# Mutational analysis of a minibinder against a Drosophila TNase-like domain

Target sequence: KDFSGTVVEVFNGDAINVRLSNGQVKKVFFSSIRPPRDQRAVVGTDGEEIVKAPPRGKNYRPLYEIPHMFDAREFLRKKLINKKVQCNLDYISPPRENFPEKYCYTVSIGGQNVAEAMVAKGLATCVRYRQDDDQRSSAYDQLIAAEQQAIKGLKGLHAK

Starting binder sequence: GYPYTKEQYLAYAEEVMQEALDEGATSEEMYYIMEQALDDYEEMFPDESTKEINAIIKYFREQQ

A model of the two together, with the target as the first chain:
């Protein structure tokens, strides 16, 4: 369930592979955050509108062109590769019709929550939940607070 | 901008997947696009069925 290990690979700003002392490698997703994404069709709310930036002539964008994806992956690589981390299981995101289940963890290095650090830099955003009993990060309130500060400070994804 | 309906989003998502396929996106890129499309759909239309978006995703998974 909970474990520690050495990070051997990072993925797309939302996951890592961690090797345990027994040689087992586990894929670990970060609880309650989303990686940078290609935000082309966003519904505006009262006074809050994310302008769709449609490319003229196409809507597809390769992963390396998604804003801040490189920065998010580099942040994780520089901070975590070959380092020991603690992984605490928060929930299992069940399989969906076209996608396998995901084991979602709070990941810490030196006592620092990695997802919180990413959110604070605007390199990830928080998942929104409709119900109070929806499974989420054990540190969800801290992630939300970090996101609010990143928005206020125009960090990363929140920059003009 | 203007609000998008479910039908407008579905058309957009299909178009993105078709354009990616036409431009030679890798299986990894297609998987990322598909997963993000479903996540975005569920966030925007939490009370709507996912049947249509999943059918679109399945179609494009089968083209690879």
């Amino acid at each position: 369930k909970d474990f520690s290990g050495t990070v051997v690979e990072v993925f797309n700003g939302d996951a890592i592979n961690v090797r345990l002392s027994n040689g087992q490698v586990k894929k670990v997703f970060f609880s309650s955050i989303r990686p940078p994404r290609d935000q082309r069709a966003v519904v505006g709310t009262d006074g809050e509108e994310i302008v769709k930036a449609p490319p003229r002539g196409k809507n597809y964008r390769p992963l390396y062109e998604i804003p801040h994806m490189f920065d998010a992956r580099e942040f994780l690589r520089k901070k975590l590769i070959n380092k020991k981390v603690q992984c605490n299981l928060d929930y299992i995101s069940p399989p969906r019709e076209n996608f396998p289940e995901k084991y979602c963890y709070t990941v810490s290095i030196g006592g620092q929550n990695v997802a919180e650090a990413m959110v604070a830099k605007g390199l990830a955003t928080c998942v929104r939940y409709r119900q109070d009993d929806d499974q989420r990060s054990s540190a969800y309130d801290q992630l939300i607070a970090a996101e609010q500060q990143a928005i206020k400070g125009l960090k990363g994804l929140h920059a003009k | 901008g203007y609000p998008y309906t479910k039908e407008q989003y579905l058309a957009y998502a299909e178009e993105v997947m078709q354009e990616a396929l036409d431009e030679g996106a890798t299986s990894e890129e297609m998987y990322y696009i598909m997963e993000q499309a479903l996540d975005d759909y569920e966030e925007m239309f939490p009370d709507e069925s996912t049947k249509e978006i999943n059918a679109i995703i399945k179609y494009f998974r089968e083209q690879q």

The target is a TNase-like domain of Staphylococcal nuclease domain-containing protein 1 from Drosophila melanogaster, and the binder has 64 residues and three helices. All structures and binding outcomes here are computed, not measured.

The site consists mostly of target loops. Binder helix 1 lies against target K58, N59 and Y60. Helix 2 presents acidic side chains to target R34, R37, R96 and K102, while helix 3 meets target E97, N98 and F99. Each candidate is built on and compared with the current lead, initially the starting design.

## 1. E43Y

E43Y is predicted to leave binding as it is. The tyrosine gives up salt bridges with target R34 and R37 but gains packing on V43, G44 and T45 and hydrogen bonds to the backbone. The exchange appears even, and the lead keeps E43.

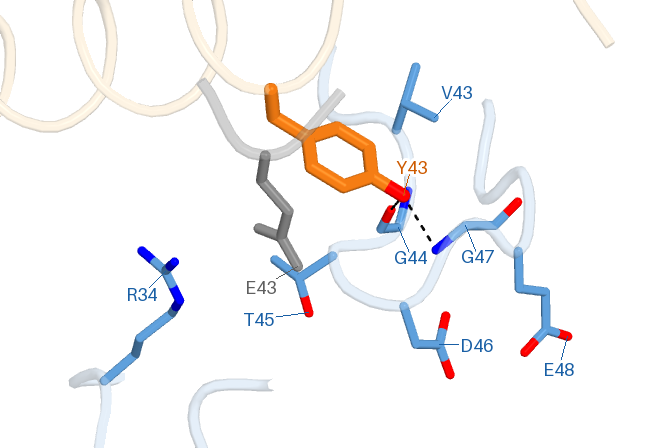
E43Y near target R34 and V43 to E48, with the old side chain gray, the new one orange and target residues blue. The close-ups each come from a single predicted structure, whose polar contacts are dashed; the text counts only contacts that most of the models share.

## 2. R61M

In predicted binding, the R61M variant is improved. In helix 3, arginine rests against target N98 alone, whereas methionine also reaches F99. A flexible, nonpolar side chain plausibly suits that aromatic ring better. This candidate becomes the current lead.

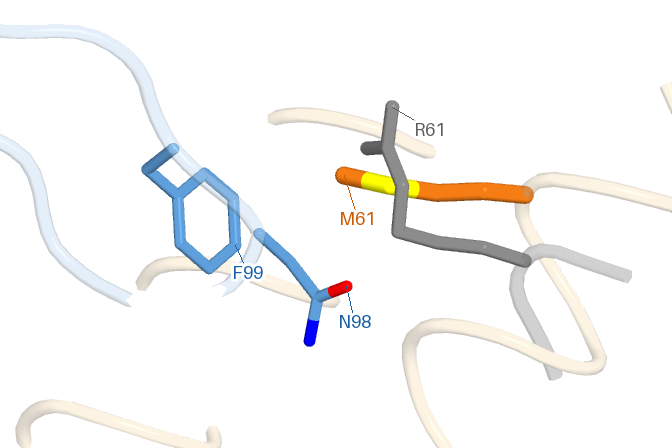
R61M beside target N98 and F99.

## 3. E43Q+I57L

After E43Q+I57L, the binder is expected to hold the target more loosely than the current lead does. Glutamine loses the salt bridges to target R34 and R37 with little in return, and leucine keeps target F99 but loses N98. Either loss could be responsible, and both mutations are dropped.

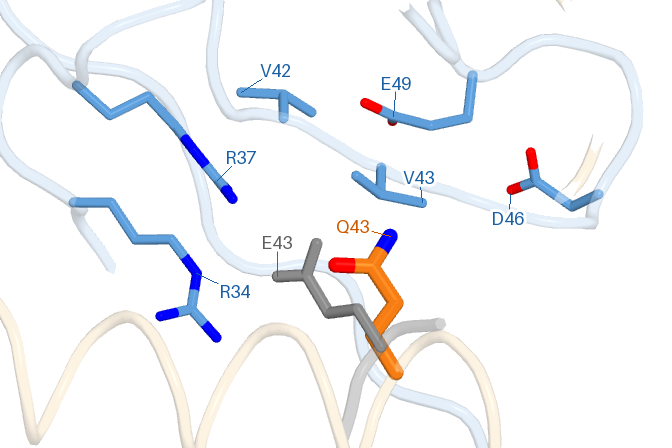
E43Q with target R34, R37, D46 and E49.

## 4. Y12F+V16I

With Y12F+V16I, modelled binding stays about where it was. In helix 1, the ring at position 12 trades target P54 for A41, while isoleucine meets only target N59, as valine does. Neither conservative change is retained.

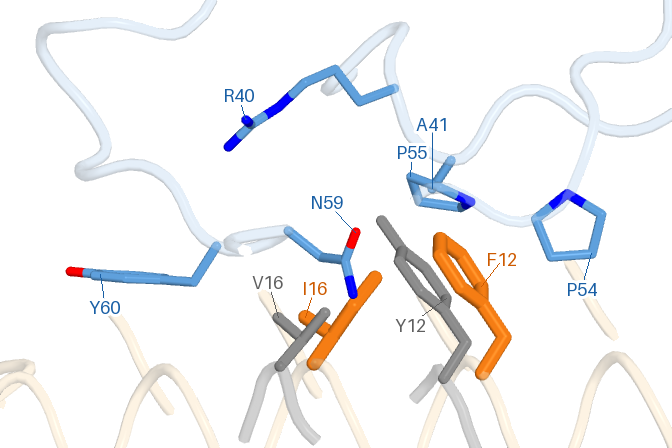
Y12F+V16I near target A41, P54, P55 and N59.

## 5. M44L+K58Q

If the binder carries M44L+K58Q, the complex is predicted to form less readily. Leucine reaches target V43, G44 and T45, where methionine has no stable partner, and position 58 stays at the interface margin. These contacts do not explain the decline, and the pair is discarded.

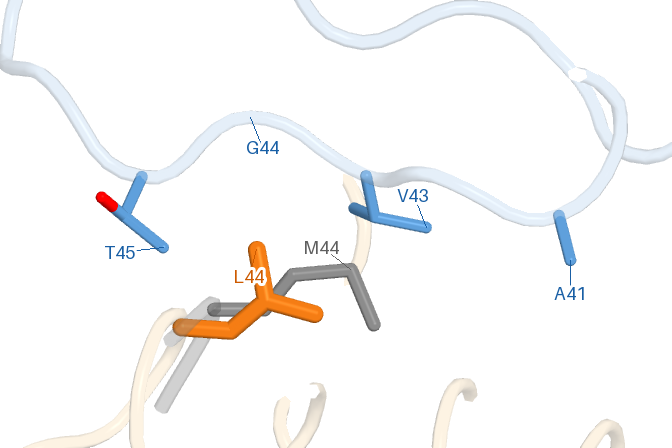
M44L near target V43, G44 and T45.

## 6. Y12F+Y41F

The Y12F+Y41F variant is expected to bind about as tightly as the current lead. Binder F12 keeps target P55 and N59 and exchanges P54 for A41 and I50, while position 41 remains off the interface. Both hydroxyls seem dispensable, and the lead is unchanged.

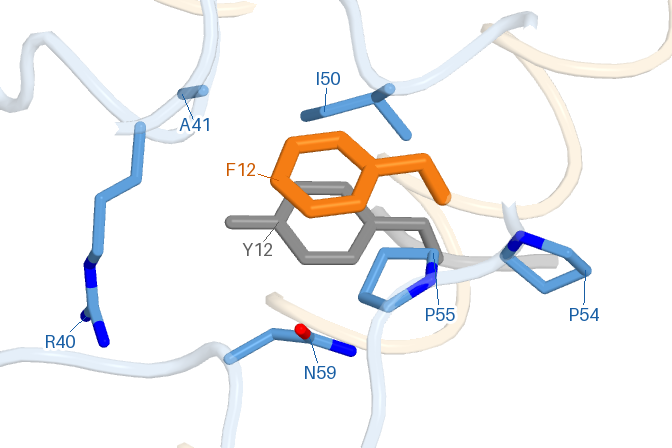
Y12F with target A41, I50, P55 and N59.

## 7. M34W+L38F

M34W+L38F weakens predicted binding. Both new rings lie against target F99, but binder E42 loses its salt bridge to target R96, and binder E43 its bridge to target R34. The added bulk may disturb the seating of helix 2. Neither mutation is kept.

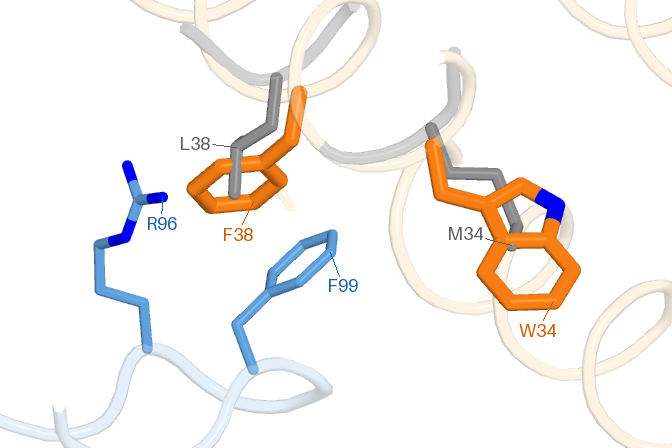
M34W+L38F beside target R96 and F99.

## 8. V16Y+Q36N

In computed binding, the V16Y+Q36N variant is improved. Valine touches only target N59, whereas tyrosine spans D38, N59 and Y60 and hydrogen-bonds to D38 and the R61 backbone. Its length and hydroxyl let it link two target loop segments.

In helix 2, asparagine adds a hydrogen bond to target R34 and firmer contact with R37. Either mutation may contribute, and both enter the current lead.

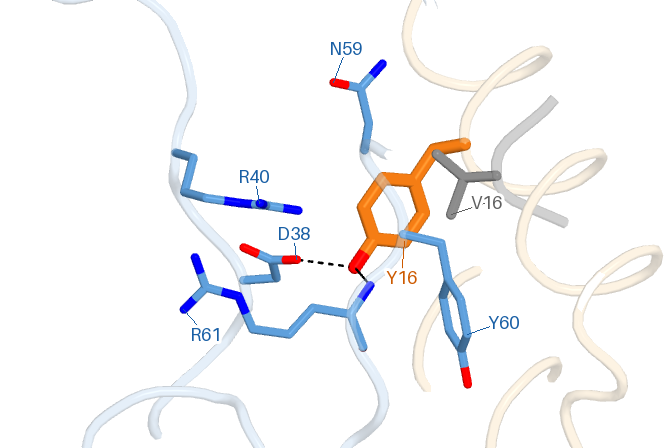
V16Y among target D38, N59, Y60 and R61.

## 9. Y16H+M61R

After Y16H+M61R, the modelled grip on the target is looser than the current lead's. Histidine retains only target N59, arginine hydrogen-bonds to target N98 but loses F99, and the binder shifts position. Two earlier contact gains are undone together, so their costs cannot be separated. The lead stands.

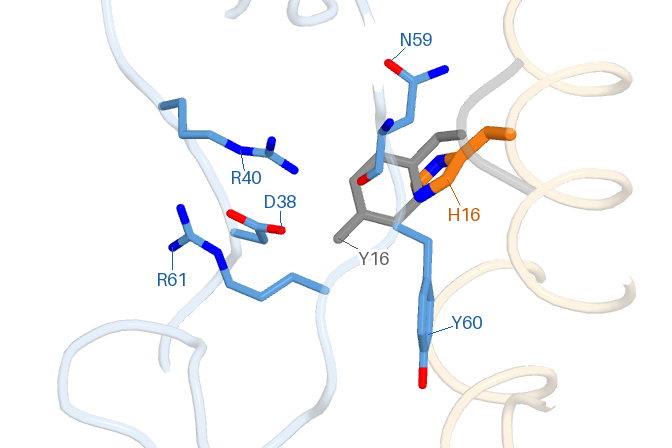
Y16H among target D38, N59, Y60 and R61.

## 10. K6R

With K6R, predicted binding stays about level. Neither basic side chain makes lasting contact with the target from this early position in helix 1, although contacts elsewhere rearrange. The candidate is set aside.

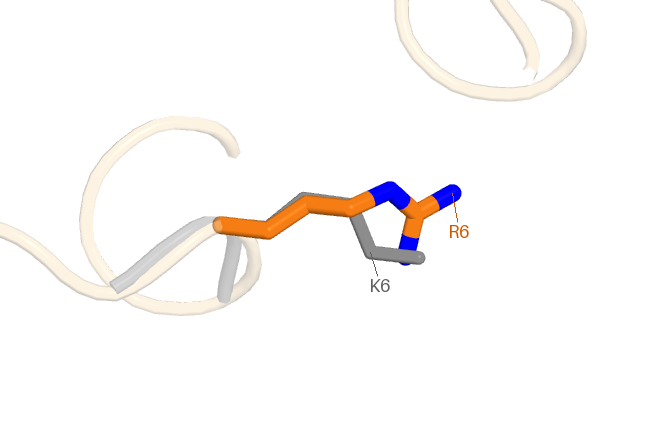
K6R, with no target residue close enough to be drawn.

## 11. Y16I+E29D

If the binder takes on Y16I+E29D, the complex is expected to form less readily. Isoleucine reduces the tyrosine's network to contact with target N59. Aspartate keeps the hydrogen bond to target Y60 but loses that to the L63 backbone. The lost tyrosine is the likelier cause, and neither mutation advances.

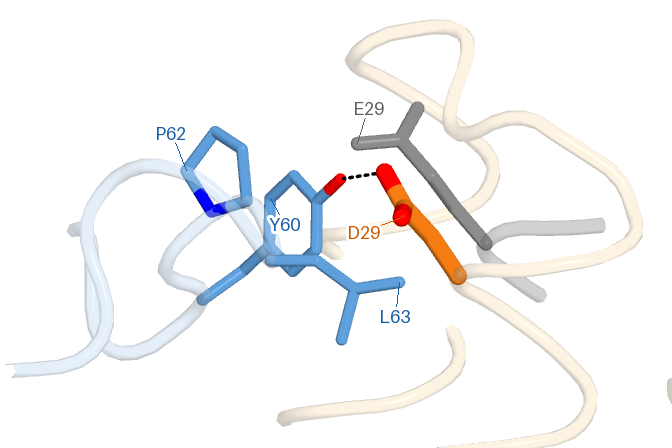
E29D beside target Y60, P62 and L63.

## 12. K6R+E23A

The K6R+E23A variant is predicted to bind more tightly than the current lead, and replaces it. Binder R6 remains off the interface, and alanine rests on target Y60 as glutamate does. Since K6R alone is neutral, E23A probably supplies the gain. The contacts offer no clear reason, though removing a charge beside the aromatic ring may lower the cost of shedding water.

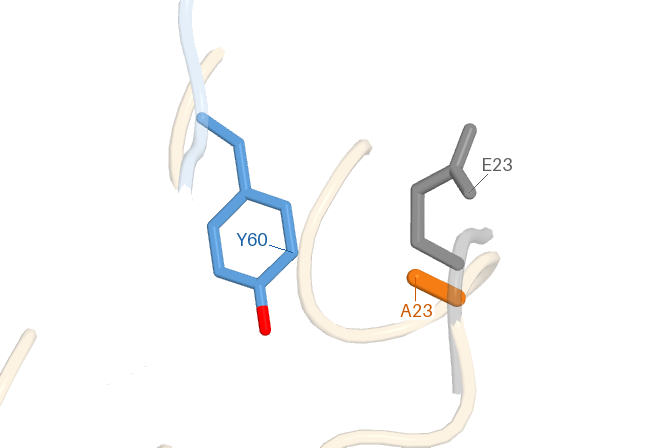
E23A beside target Y60.

## 13. E15D+N54S

E15D+N54S weakens computed binding. The shorter aspartate loses target G57, and serine keeps its backbone hydrogen bond to target N98 but lacks the one made by asparagine's side chain. Reduced reach at either position could account for this, and the pair is dropped.

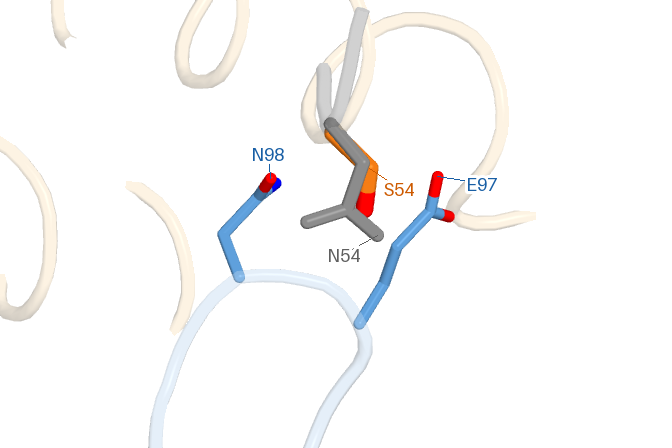
N54S beside target E97 and N98.

## 14. P3V+Y12R

In predicted binding, the P3V+Y12R variant is probably impaired. Valine loses the proline's contact with target V42, and arginine leaves target R56 and G57 to hydrogen-bond with the R40 backbone. Added positive charge may be unwelcome in this basic region. The lead is retained.

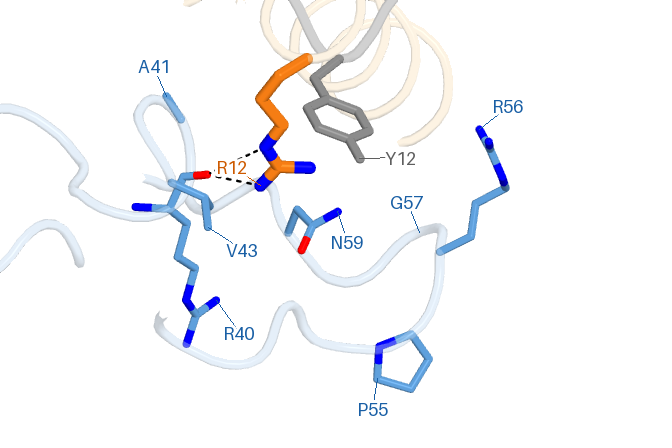
Y12R near target R40, R56 and G57.

## 15. E29Y+Y31L

After E29Y+Y31L, the binder is predicted to hold on more loosely than the current lead. Binder Y29 keeps hydrogen bonds to target Y60 and L63 and adds contacts with R61 and P62, while binder L31 only grazes target F99. Poorer coverage of F99 is one possible cause. Both mutations are discarded.

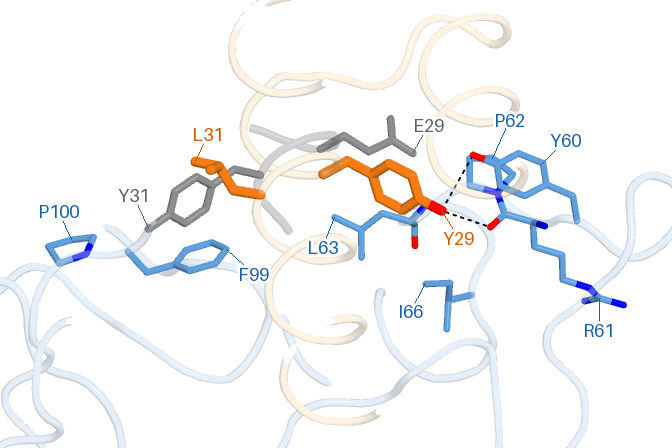
E29Y+Y31L with target Y60, R61, P62, L63 and F99.

## 16. E29D+I33L

With E29D+I33L, modelled binding remains about the same. Aspartate loses the hydrogen bonds to target Y60 and L63, and leucine draws back from Y60. This tolerance supports Y16I as the main liability in candidate 11. The lead does not change.

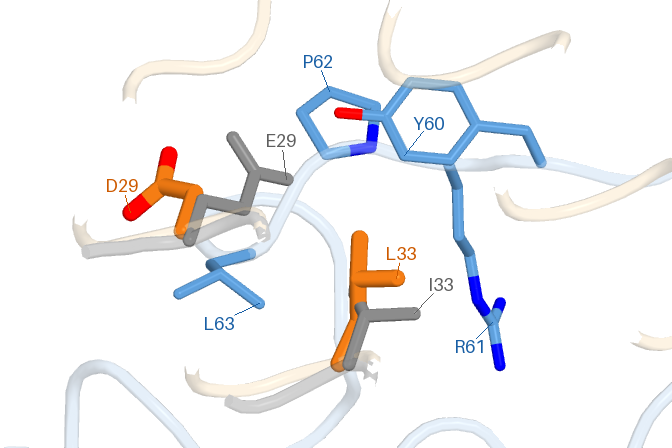
E29D+I33L near target Y60 to L63.

## 17. P3W+Y31I

If the binder carries P3W+Y31I, the complex is expected to form about as readily. Tryptophan trades target V42 for V43, G44, E48 and E49, and isoleucine maintains contact with target F99. Position 31 apparently need not be aromatic, but neither mutation is adopted.

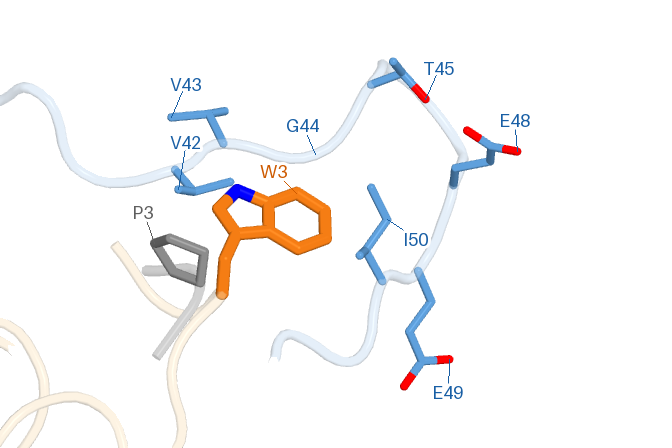
P3W near target V42, V43, G44, E48 and E49.

## 18. M34A

Taken alone, M34A is predicted to give binding about as tight as the current lead's. Alanine nearly loses touch with target F99, suggesting that methionine contributes little while other binder residues cover the ring. The lead keeps M34.

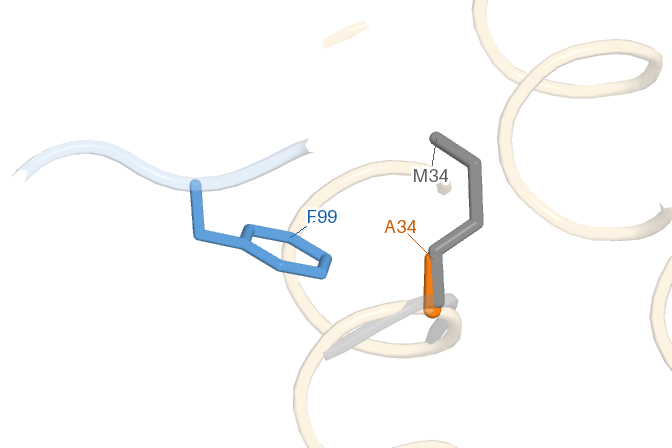
M34A beside target F99.

## 19. Y16A+M44Y

Y16A+M44Y weakens predicted binding. Alanine touches only target P55, forfeiting D38, N59, Y60 and R61, while position 44 moves from target P54 to I50 and K52. The result fits the other replacements of binder Y16, although M44Y may share the cost. The pair is dropped.

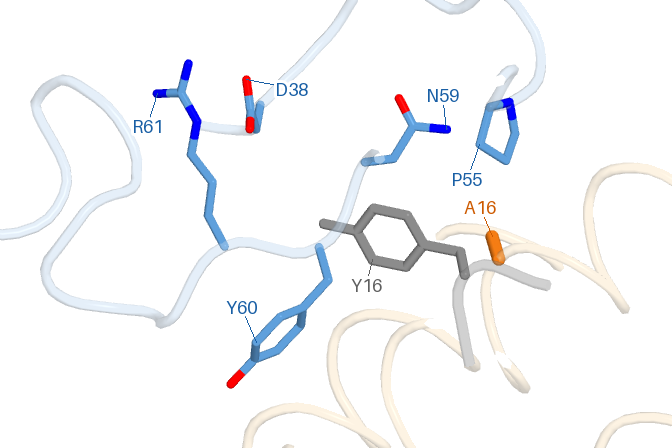
Y16A among target D38, P55, N59, Y60 and R61.

## Final design and target preferences

The best design is candidate 12, which carries K6R+V16Y+E23A+Q36N+R61M relative to the start. Its predicted binding is far better than the starting design's, and its interface is modelled with moderate confidence.

Final binder sequence: GYPYTREQYLAYAEEYMQEALDAGATSEEMYYIMENALDDYEEMFPDESTKEINAIIKYFMEQQ

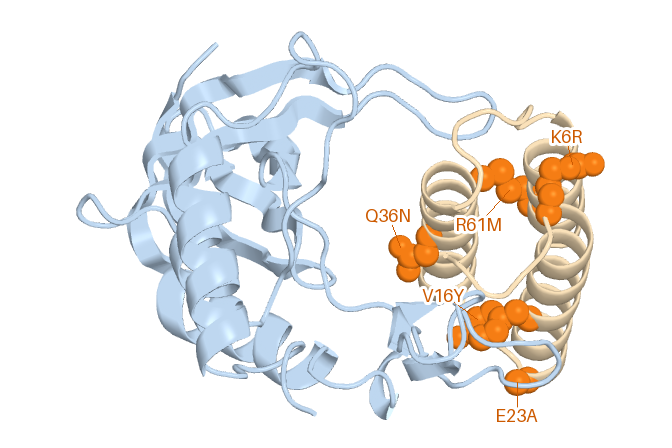
The final complex, with the target pale blue, the binder pale orange and side chains that differ from the start as orange spheres.

The predictions favor tyrosine at binder position 16, linking target D38 to the N59 to R61 loop, and a small, uncharged residue at 23 against target Y60. Around target N98 and F99, they favor methionine over arginine at 61, the only gain isolated by a single mutation, alongside binder L38, N54 and I57. On helix 2, the best design pairs acidic residues at 35, 39, 40, 42 and 43 with target R34, R37, R96 and K102, and places N36 against target R37. Binder Y32 also lies on target L63 and M69, although its role is untested.

The predictions disfavor candidates that replace binder Y16, enlarge 34 and 38 together, or shorten 15 and 54 together. E43Q+I57L, E29Y+Y31L and both pairs that alter M44 also fare worse, though paired changes leave individual causes uncertain. Positions 6, 33 and 41 tolerate conservative changes, and 34 tolerates alanine. New contacts at the binder's N-terminus appear in better and worse candidates alike, so they are a poor guide to predicted binding.